The target was a response regulator receiver sensor signal transduction histidine kinase from Fischerella, possibly just one domain of it.

Target sequence: MSQESVSATKGNILIVDDQLDNLRVLSTILMDEGYQVCKALNGQMGLIACQTLAPDLILLDINMPDINGYEVCQRLKANWQTCSIPIIFLSVLDDVSDKVKGIKMDGADYITKPFQLEEVVVRVQNQYK

Starting binder sequence: MSDEELERFYDEISERFYEKMKAIGKDDPFEKLMEKVKKIRKEDDLDMESFVYALLMLLQSMARDDEEKKILNDLIEEFFELMKENNQ

Here is the predicted structure of the unmutated complex.
Amino acid sequence: MSQESVSATKGNILIVDDQLDNLRVLSTILMDEGYQVCKALNGQMGLIACQTLAPDLILLDINMPDINGYEVCQRLKANWQTCSIPIIFLSVLDDVSDKVKGIKMDGADYITKPFQLEEVVVRVQNQYK
Amino acid sequence: MSDEELERFYDEISERFYEKMKAIGKDDPFEKLMEKVKKIRKEDDLDMESFVYALLMLLQSMARDDEEKKILNDLIEEFFELMKENNQ
């Protein structure tokens, strides 16, 4: 009960995206906002990080060459250790039907590419409110 | 991309991280962790990139102060740069 805020960042966020520039941009934005950030460069690494670090929130790219983001999400939701972690998908506007599907898959939200600081911050904050 | 390049990176991160852990008196726990990681690789048959990443995540789970976290963030960035150069 007394362990409040001892490791108090705003939260521990995992970002999964196969584009290193995207990982850099998002991590800078979120670290500047006070979050701890872990990065994964592909879907398999995202799964490893979730099992090892137990993040509070996952930002998950959809189009990755090894395991697409929807399959990563399905695997996480099927695992009792990770199924409760909220997921925000990272998508381009052309994936509108995928955005709706992602919302119905456990109330997850999305952030559009290219990233805008205000959208990233607001979407992430909403998951912690 | 090649196992030879990943083995070189593994050797480099092991040496760099060992030296930094030694400087703060944590070299013994690091050596024990590395032996466990080597055993896990043999048993789980991970490809080399996933194995190196799993090592970095285990080390990150052990990091407790800002200096350790910065060391690991730098190593993770270097690992990703190596992967990007080999996968283009």

All structures and binding outcomes here were predicted by computer, not measured.

## Mutant 1

Three mutations altered the binder's fourth helix: glutamate 77 to proline, phenylalanine 79 to glutamate and phenylalanine 80 to tyrosine. Glu77 had formed salt bridges with target Arg24 and Lys39, Phe79 had rested on target Met45, and Phe80 had nestled among target Leu20, Leu23, Lys39, Ala40 and Leu41.

Predicted binding was greatly reduced from the starting design, the first incumbent, and no reliable pose emerged. Proline may have distorted the helix while removing its salt bridges, and the other mutations brought polar groups to greasy contacts.

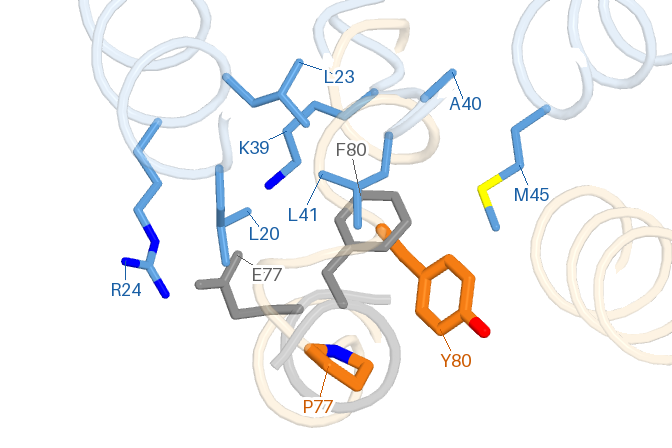
Tyr80 and Pro77 overlaid on the earlier pose near target Leu20, Arg24 and Lys39, with old side chains gray, new ones orange and target residues blue. These views use one predicted model apiece and draw its polar contacts as dashes; the text counts only contacts that most of the models share.

## Mutant 2

Alanine 54 went to glycine and methionine 57 to histidine in the third helix, and glutamate 77 to tryptophan. Ala54 had grazed target Ile48, Met57 had lain against target Cys38, Ala49, Thr52 and Leu53, and Glu77 had held its two salt bridges.

Predicted binding fell sharply, leaving the placement uncertain. Histidine probably suited the largely nonpolar patch poorly, glycine can loosen a helix, and tryptophan offers no negative charge.

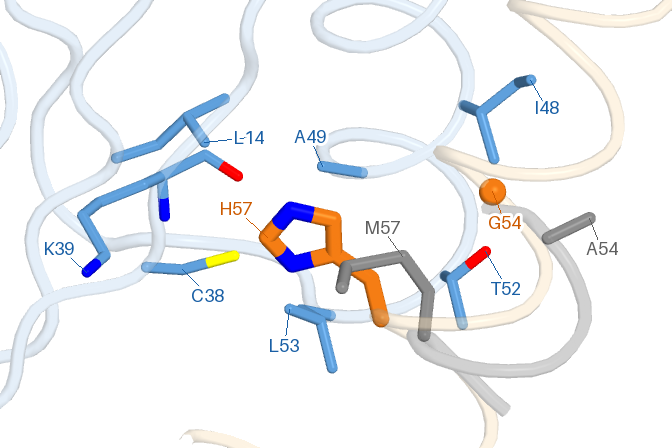
His57 and Gly54 overlaid on the earlier pose near target Cys38, Ile48 and Thr52.

## Mutant 3

This mutant took isoleucine 40 to methionine in the second helix and serine 50 to leucine in the third. Ile40 had no stable contact, and Ser50 only brushed target Gln44 and Ile48.

Predicted binding was improved, making this the incumbent. Leu50 settled against target Gln44, Met45 and Ile48, binder Leu46 gained Ile48, and Met40 just reached target Thr52, although Met57 lost target Cys38. Covering more of the hydrophobic face of the target helix was the likely benefit.

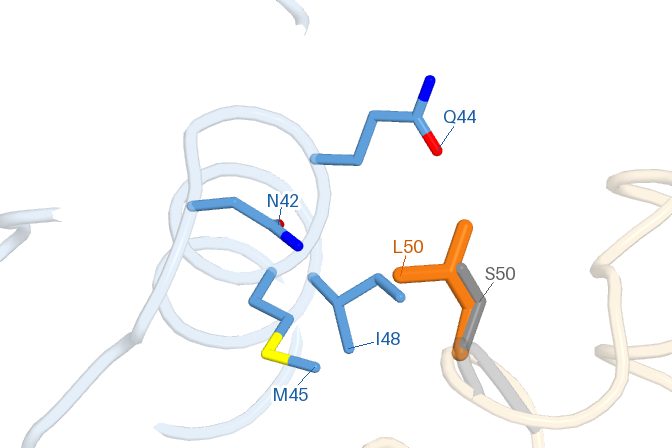
Serine 50 to leucine, beside target Gln44, Met45 and Ile48.

## Mutant 4

Leucine 46 became glutamate, leucine 58 methionine and phenylalanine 80 tyrosine. Leu46, in a loop, had covered target Ile48, Leu58 in the third helix had met target Thr52, and Phe80 had occupied the patch around target Leu23.

The result was a large reduction in predicted binding. Glu46 lost contact and Met58 scarcely reached Thr52. Tyr80 hydrogen-bonded to the backbone of target Lys39 but gave up target Leu20, Leu23, Ala40 and Met45, while binder Lys84 neared the like-charged target Arg24. One hydrogen bond apparently could not repay so much lost packing.

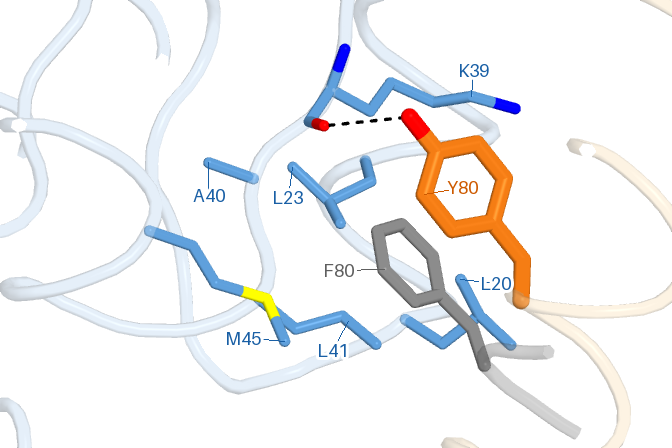
Phenylalanine 80 to tyrosine, among target Leu20, Leu23, Lys39 and Leu41.

## Mutant 5

The mutations were leucine 46 to valine and phenylalanine 80 to tryptophan, at residues that had contacted target Ile48 and the Leu23 patch, respectively.

Predicted binding dropped steeply, without a dependable pose. Both replacements were hydrophobic, so shape probably mattered: valine has less reach, and tryptophan may have been too bulky.

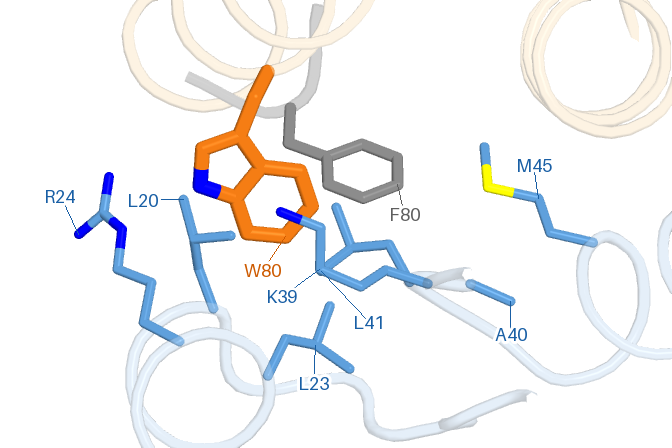
Trp80 overlaid on the earlier pose near target Leu20, Leu23 and Leu41.

## Mutant 6

Leucine 50 to asparagine was paired with phenylalanine 80 to tyrosine. Leu50 had spanned target Gln44, Met45 and Ile48, and Phe80 had reached across to target Leu23.

Again predicted binding was much reduced. Asn50 kept only Gln44, which binder Leu46 now touched too. Tyr80 repeated its bond to the target Lys39 backbone but lost target Leu23, Ala40 and Met45. Added polarity seemed to cost hydrophobic contact at both sites.

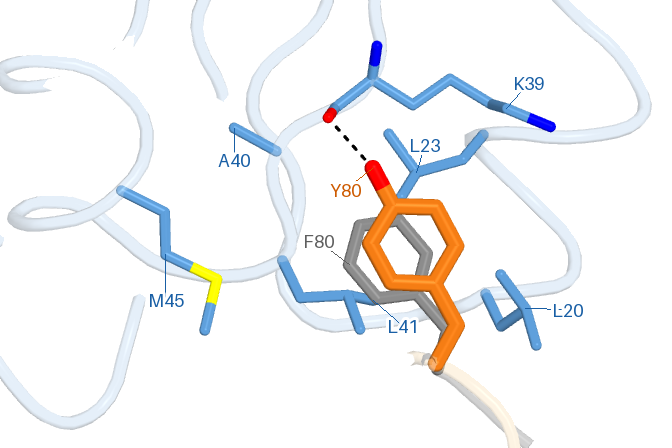
Phenylalanine 80 to tyrosine, beside target Leu20, Lys39 and Leu41.

## Mutant 7

Three leucines were mutated: leucine 46 to phenylalanine, leucine 50 to lysine and leucine 58 to glutamine. The first two had shared target Ile48, and the third had leaned on target Thr52.

Predicted binding was far below the incumbent's. Phe46 found no lasting partner and Lys50 retained only Ile48, while Gln58 still met Thr52. Thinner coverage of the target helix was a plausible cause.

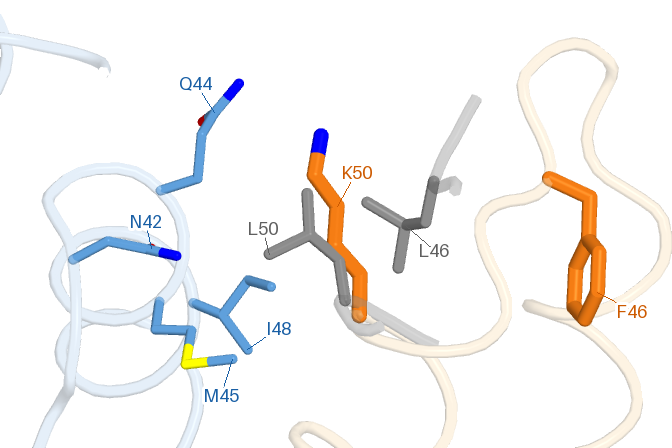
Leucine 50 to lysine and leucine 46 to phenylalanine, near target Met45 and Ile48.

## Mutant 8

Leucine 58 went to glutamate and glutamate 81 to histidine. Leu58 had contacted target Thr52, while Glu81, in the fourth helix, had touched target Leu20 and paired with target Arg24.

A severe reduction in predicted binding followed, with no trustworthy pose. The mutant probably suffered from placing a charge at a packing site while removing one that complemented the arginine.

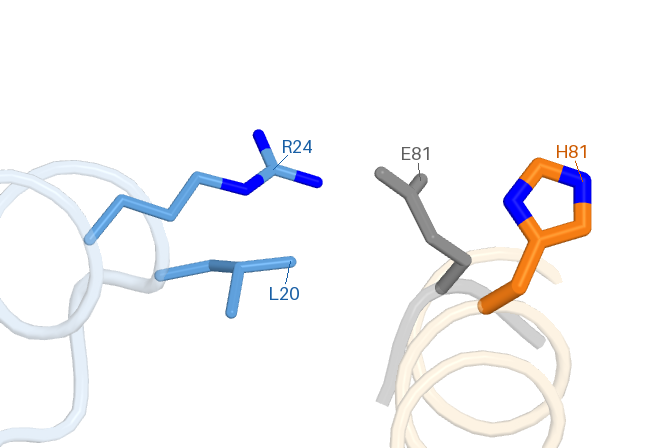
His81 overlaid on the earlier pose near target Leu20 and Arg24.

## Mutant 9

In the third helix, tyrosine 53 became leucine and glutamine 60 valine. Tyr53 had hydrogen-bonded to the backbone of target Lys39 and pressed against target Ala40, Met45, Ile48 and Ala49. Gln60 had only skimmed target Val37, Cys38 and Leu53.

Predicted binding was heavily reduced, and the binder could not be placed with confidence. Losing the tyrosine was the likelier cause, since leucine supplies neither its broad ring nor its hydroxyl.

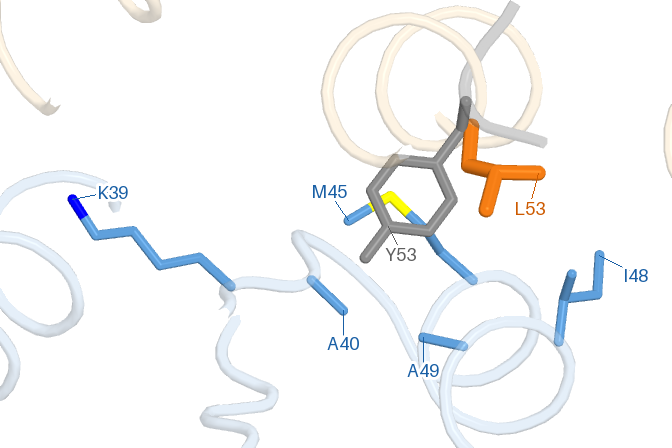
Tyrosine 53 to leucine, with target Lys39, Ala40, Met45 and Ile48.

## Mutant 10

Glutamate 49 to arginine and leucine 50 to phenylalanine, both in the third helix, accompanied glutamate 81 to aspartate. Glu49 had grazed target Met45, Leu50 had covered target Gln44, Met45 and Ile48, and Glu81 had engaged target Leu20 and Arg24.

Predicted binding declined markedly. Phe50 kept all three partners and Asp81 kept the salt bridge, though not Leu20. Arg49 made no stable contact. Binder Gln60 gained target Cys38, but Leu46 lost target Ile48 and Met83 lost target Leu41, suggesting that the new shapes disturbed neighboring packing.

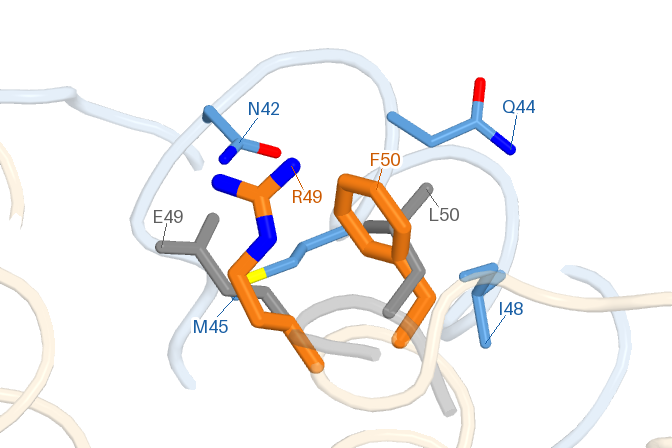
Leucine 50 to phenylalanine and glutamate 49 to arginine, near target Gln44, Met45 and Ile48.

## Mutant 11

Aspartate 3 went to asparagine, aspartate 44 to glutamine and serine 61 to alanine. Asp3, in the first helix, had no regular contact. Asp44, in the second, lightly touched target Gln51, and Ser61, in the third, skimmed target Thr52 and Leu53.

Predicted binding improved, and this mutant became the incumbent. Binder Gln44 hydrogen-bonded to Gln51, while contacts at the other two positions stayed the same. Glutamine's longer reach may have helped, though no mutation was tested alone.

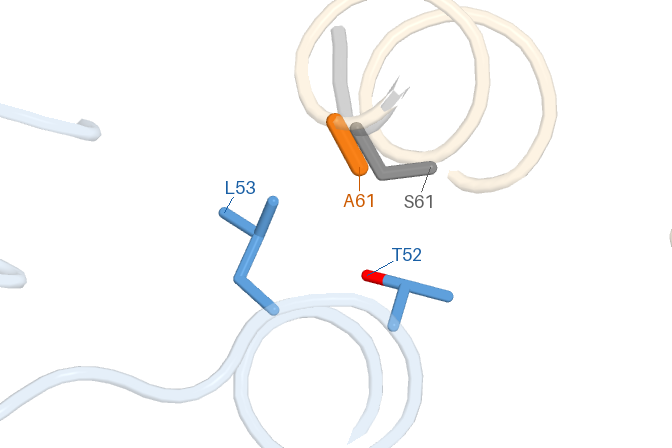
Serine 61 to alanine, beside target Thr52 and Leu53.

## Mutant 12

Leucine 46 became tyrosine and alanine 61 glutamate. Leu46 had rested on target Ile48, and Ala61 had been at the fringe of target Thr52 and Leu53.

Predicted binding was strongly reduced. The pose shifted and Tyr46 lost contact, while Glu61 remained marginal. Binder Met40 lost its packing against Thr52, and binder Gln44 its bond to target Gln51. Either larger side chain could have nudged the binder out of position.

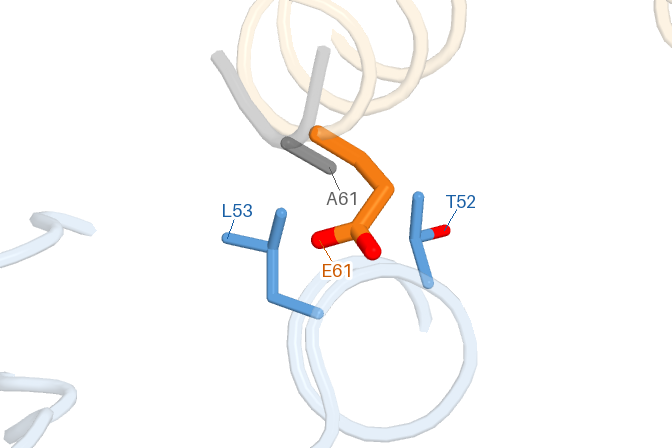
Alanine 61 to glutamate, beside target Thr52 and Leu53.

## Mutant 13

This mutant combined leucine 50 to proline, alanine 54 to aspartate and, in the fourth helix, lysine 69 to arginine. Leu50 had covered target Gln44, Met45 and Ile48, Ala54 had brushed Ile48, and Lys69 had grazed target Gln36.

Predicted binding fell a long way, and no credible pose was found. Proline probably strained the third helix, while aspartate put a charge beside hydrophobic Ile48.

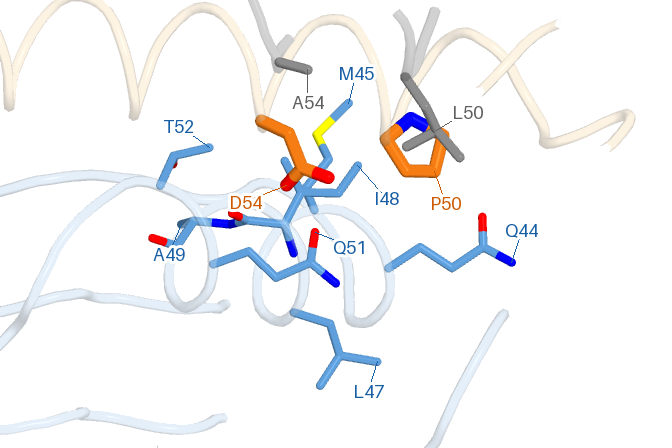
Pro50 and Asp54 overlaid on the earlier pose near target Met45, Ile48 and Thr52.

## Mutant 14

Isoleucine 24 went to glutamate, glutamate 31 to lysine and lysine 84 to valine. The first two, in the first and second helices, had no steady partners. Lys84, in the fourth, had hydrogen-bonded to the backbone of target Asp18 and touched target Leu41.

Predicted binding was improved, so all three mutations entered the incumbent. Val84 traded those contacts for packing against target Leu20, and Glu24 and Lys31 stayed outside the interface. A nonpolar neighbor for Leu20, or one less positive charge near target Arg24, may have explained the gain.

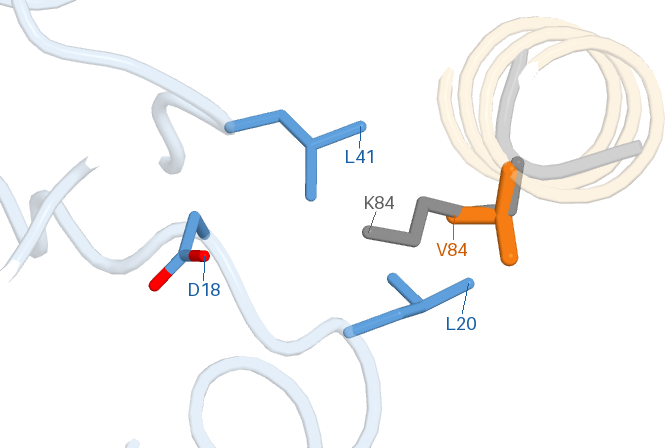
Lysine 84 to valine, near target Asp18, Leu20 and Leu41.

## Mutant 15

Serine 14 became alanine, leucine 58 isoleucine and aspartate 65 threonine. Only Leu58 had a consistent partner, target Thr52. Ser14 lay in the first helix and Asp65 in a loop.

Predicted binding was reduced. Ile58 still met Thr52 and the other two remained apart from the target, so the contacts did not explain the loss.

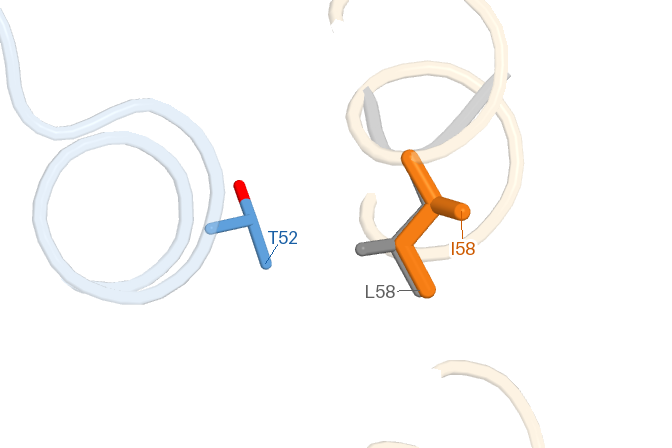
Leucine 58 to isoleucine, beside target Thr52.

## Mutant 16

The binder's glutamine 44 went to glutamate, leucine 50 to valine and methionine 83 to leucine. These had respectively bonded to target Gln51, covered target Gln44, Met45 and Ile48, and, from the fourth helix, spanned target Leu41 and Met45.

A reduction in predicted binding resulted. Glu44 lost its bond, Val50 kept only target Gln44, and Leu83 only Leu41. Binder Met57 regained target Cys38, but Met40, Leu46 and Phe79 lost packing. The shorter hydrophobic side chains probably left Met45 and Ile48 less well covered.

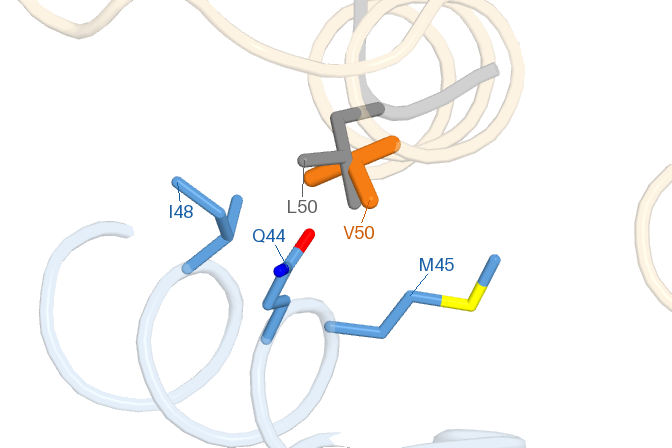
Leucine 50 to valine, near target Gln44, Met45 and Ile48.

## Mutant 17

Binder glutamine 44 became methionine, leucine 58 arginine and phenylalanine 80 histidine. Their partners had been target Gln51, target Thr52 and the Leu23 patch, in that order.

Predicted binding was greatly reduced. Met44 lost contact, Arg58 hardly reached Thr52, and His80 held only target Lys39 and Leu41. Binder Met40 and Leu46 also lost packing, although Met57 gained target Cys38. Histidine's smaller, polar ring seemed a poor match for target Leu20 and Leu23.

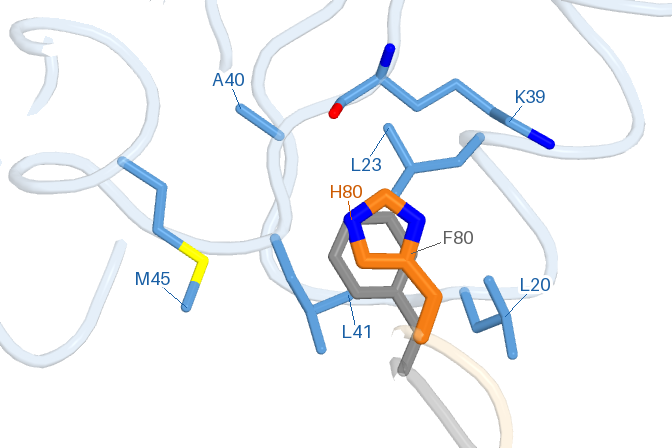
Phenylalanine 80 to histidine, among target Leu20, Leu23, Lys39 and Leu41.

## Mutant 18

Binder glutamine 44 returned to aspartate, alanine 54 went to serine and glutamate 81 to tyrosine. Gln44 had bonded to target Gln51, Ala54 had brushed target Ile48, and Glu81 had paired with target Arg24.

Predicted binding dropped substantially. Asp44 lost contact, Ser54 stayed marginal, and Tyr81 merely grazed Arg24 and target Leu20. Losing both polar links, along with packing by binder Met40 and Leu46, was the likely reason.

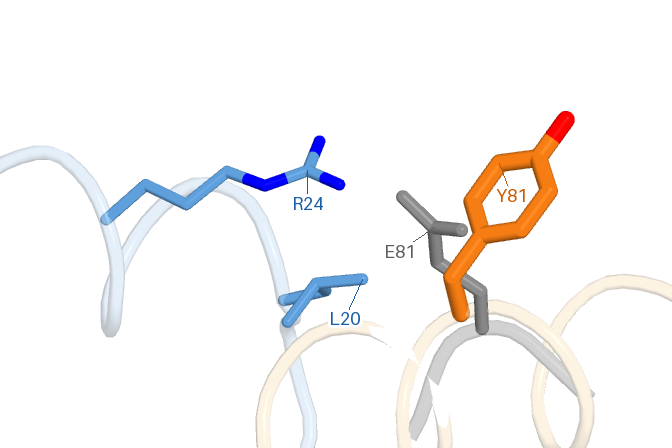
Glutamate 81 to tyrosine, near target Leu20 and Arg24.

## Mutant 19

Binder glutamine 44 became phenylalanine, alanine 54 isoleucine and methionine 83 glutamine. Gln44 had bonded to target Gln51, Ala54 had skimmed target Ile48, and Met83 had spanned target Leu41 and Met45.

Predicted binding was reduced. Ile54 packed against Ile48 and target Thr52, and binder Met40 and Tyr53 each gained a contact. However, Phe44 had no stable partner, Gln83 lost Met45, Leu50 lost Ile48, Phe80 lost target Ala40, and Glu77 lost its salt bridge to target Lys39. The new packing apparently failed to offset these losses.

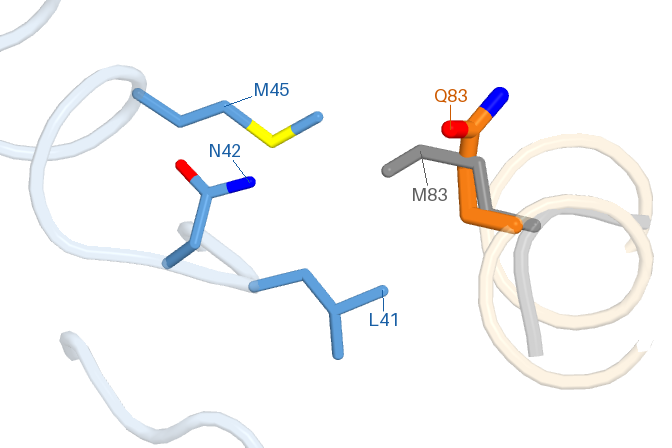
Methionine 83 to glutamine, near target Leu41 and Met45.

## What the predictions favored

The best design was mutant 14, which also carried the mutations of mutants 3 and 11. Its interface was modelled confidently, and its predicted binding was far better than the starting design's.

Final binder sequence: MSNEELERFYDEISERFYEKMKAEGKDDPFKKLMEKVKKMRKEQDLDMELFVYALLMLLQAMARDDEEKKILNDLIEEFFELMVENNQ

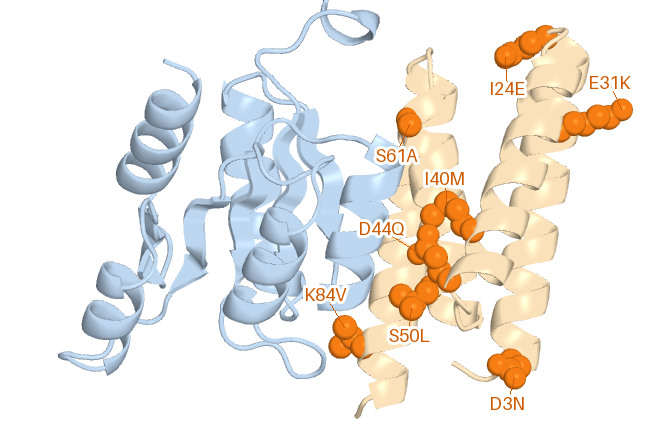
The final complex, with the target pale blue, the binder pale orange and side chains that differ from the start as orange spheres.

The predictions favored closely fitted hydrophobic side chains on the binder's third and fourth helices, though mutations always came in groups, leaving individual contributions uncertain. Phe80 suited the patch around target Leu20, Leu23 and Leu41, and Tyr53 combined ring packing with a hydrogen bond to the target Lys39 backbone. Binder Leu46 and Leu50 covered target Ile48, Phe79 and Met83 covered target Met45, Met40, Met57 and Leu58 met target Thr52, and Val84 met target Leu20.

Around this core, the predictions favored glutamates at binder positions 77 and 81, facing the positive charges of target Arg24 and Lys39, and glutamine at 44 to reach target Gln51. They disfavored mutants with prolines in the contacting helices, polar or charged residues at packing sites, aromatic rings at 46, or any tested replacement for Phe80, even one that added a hydrogen bond.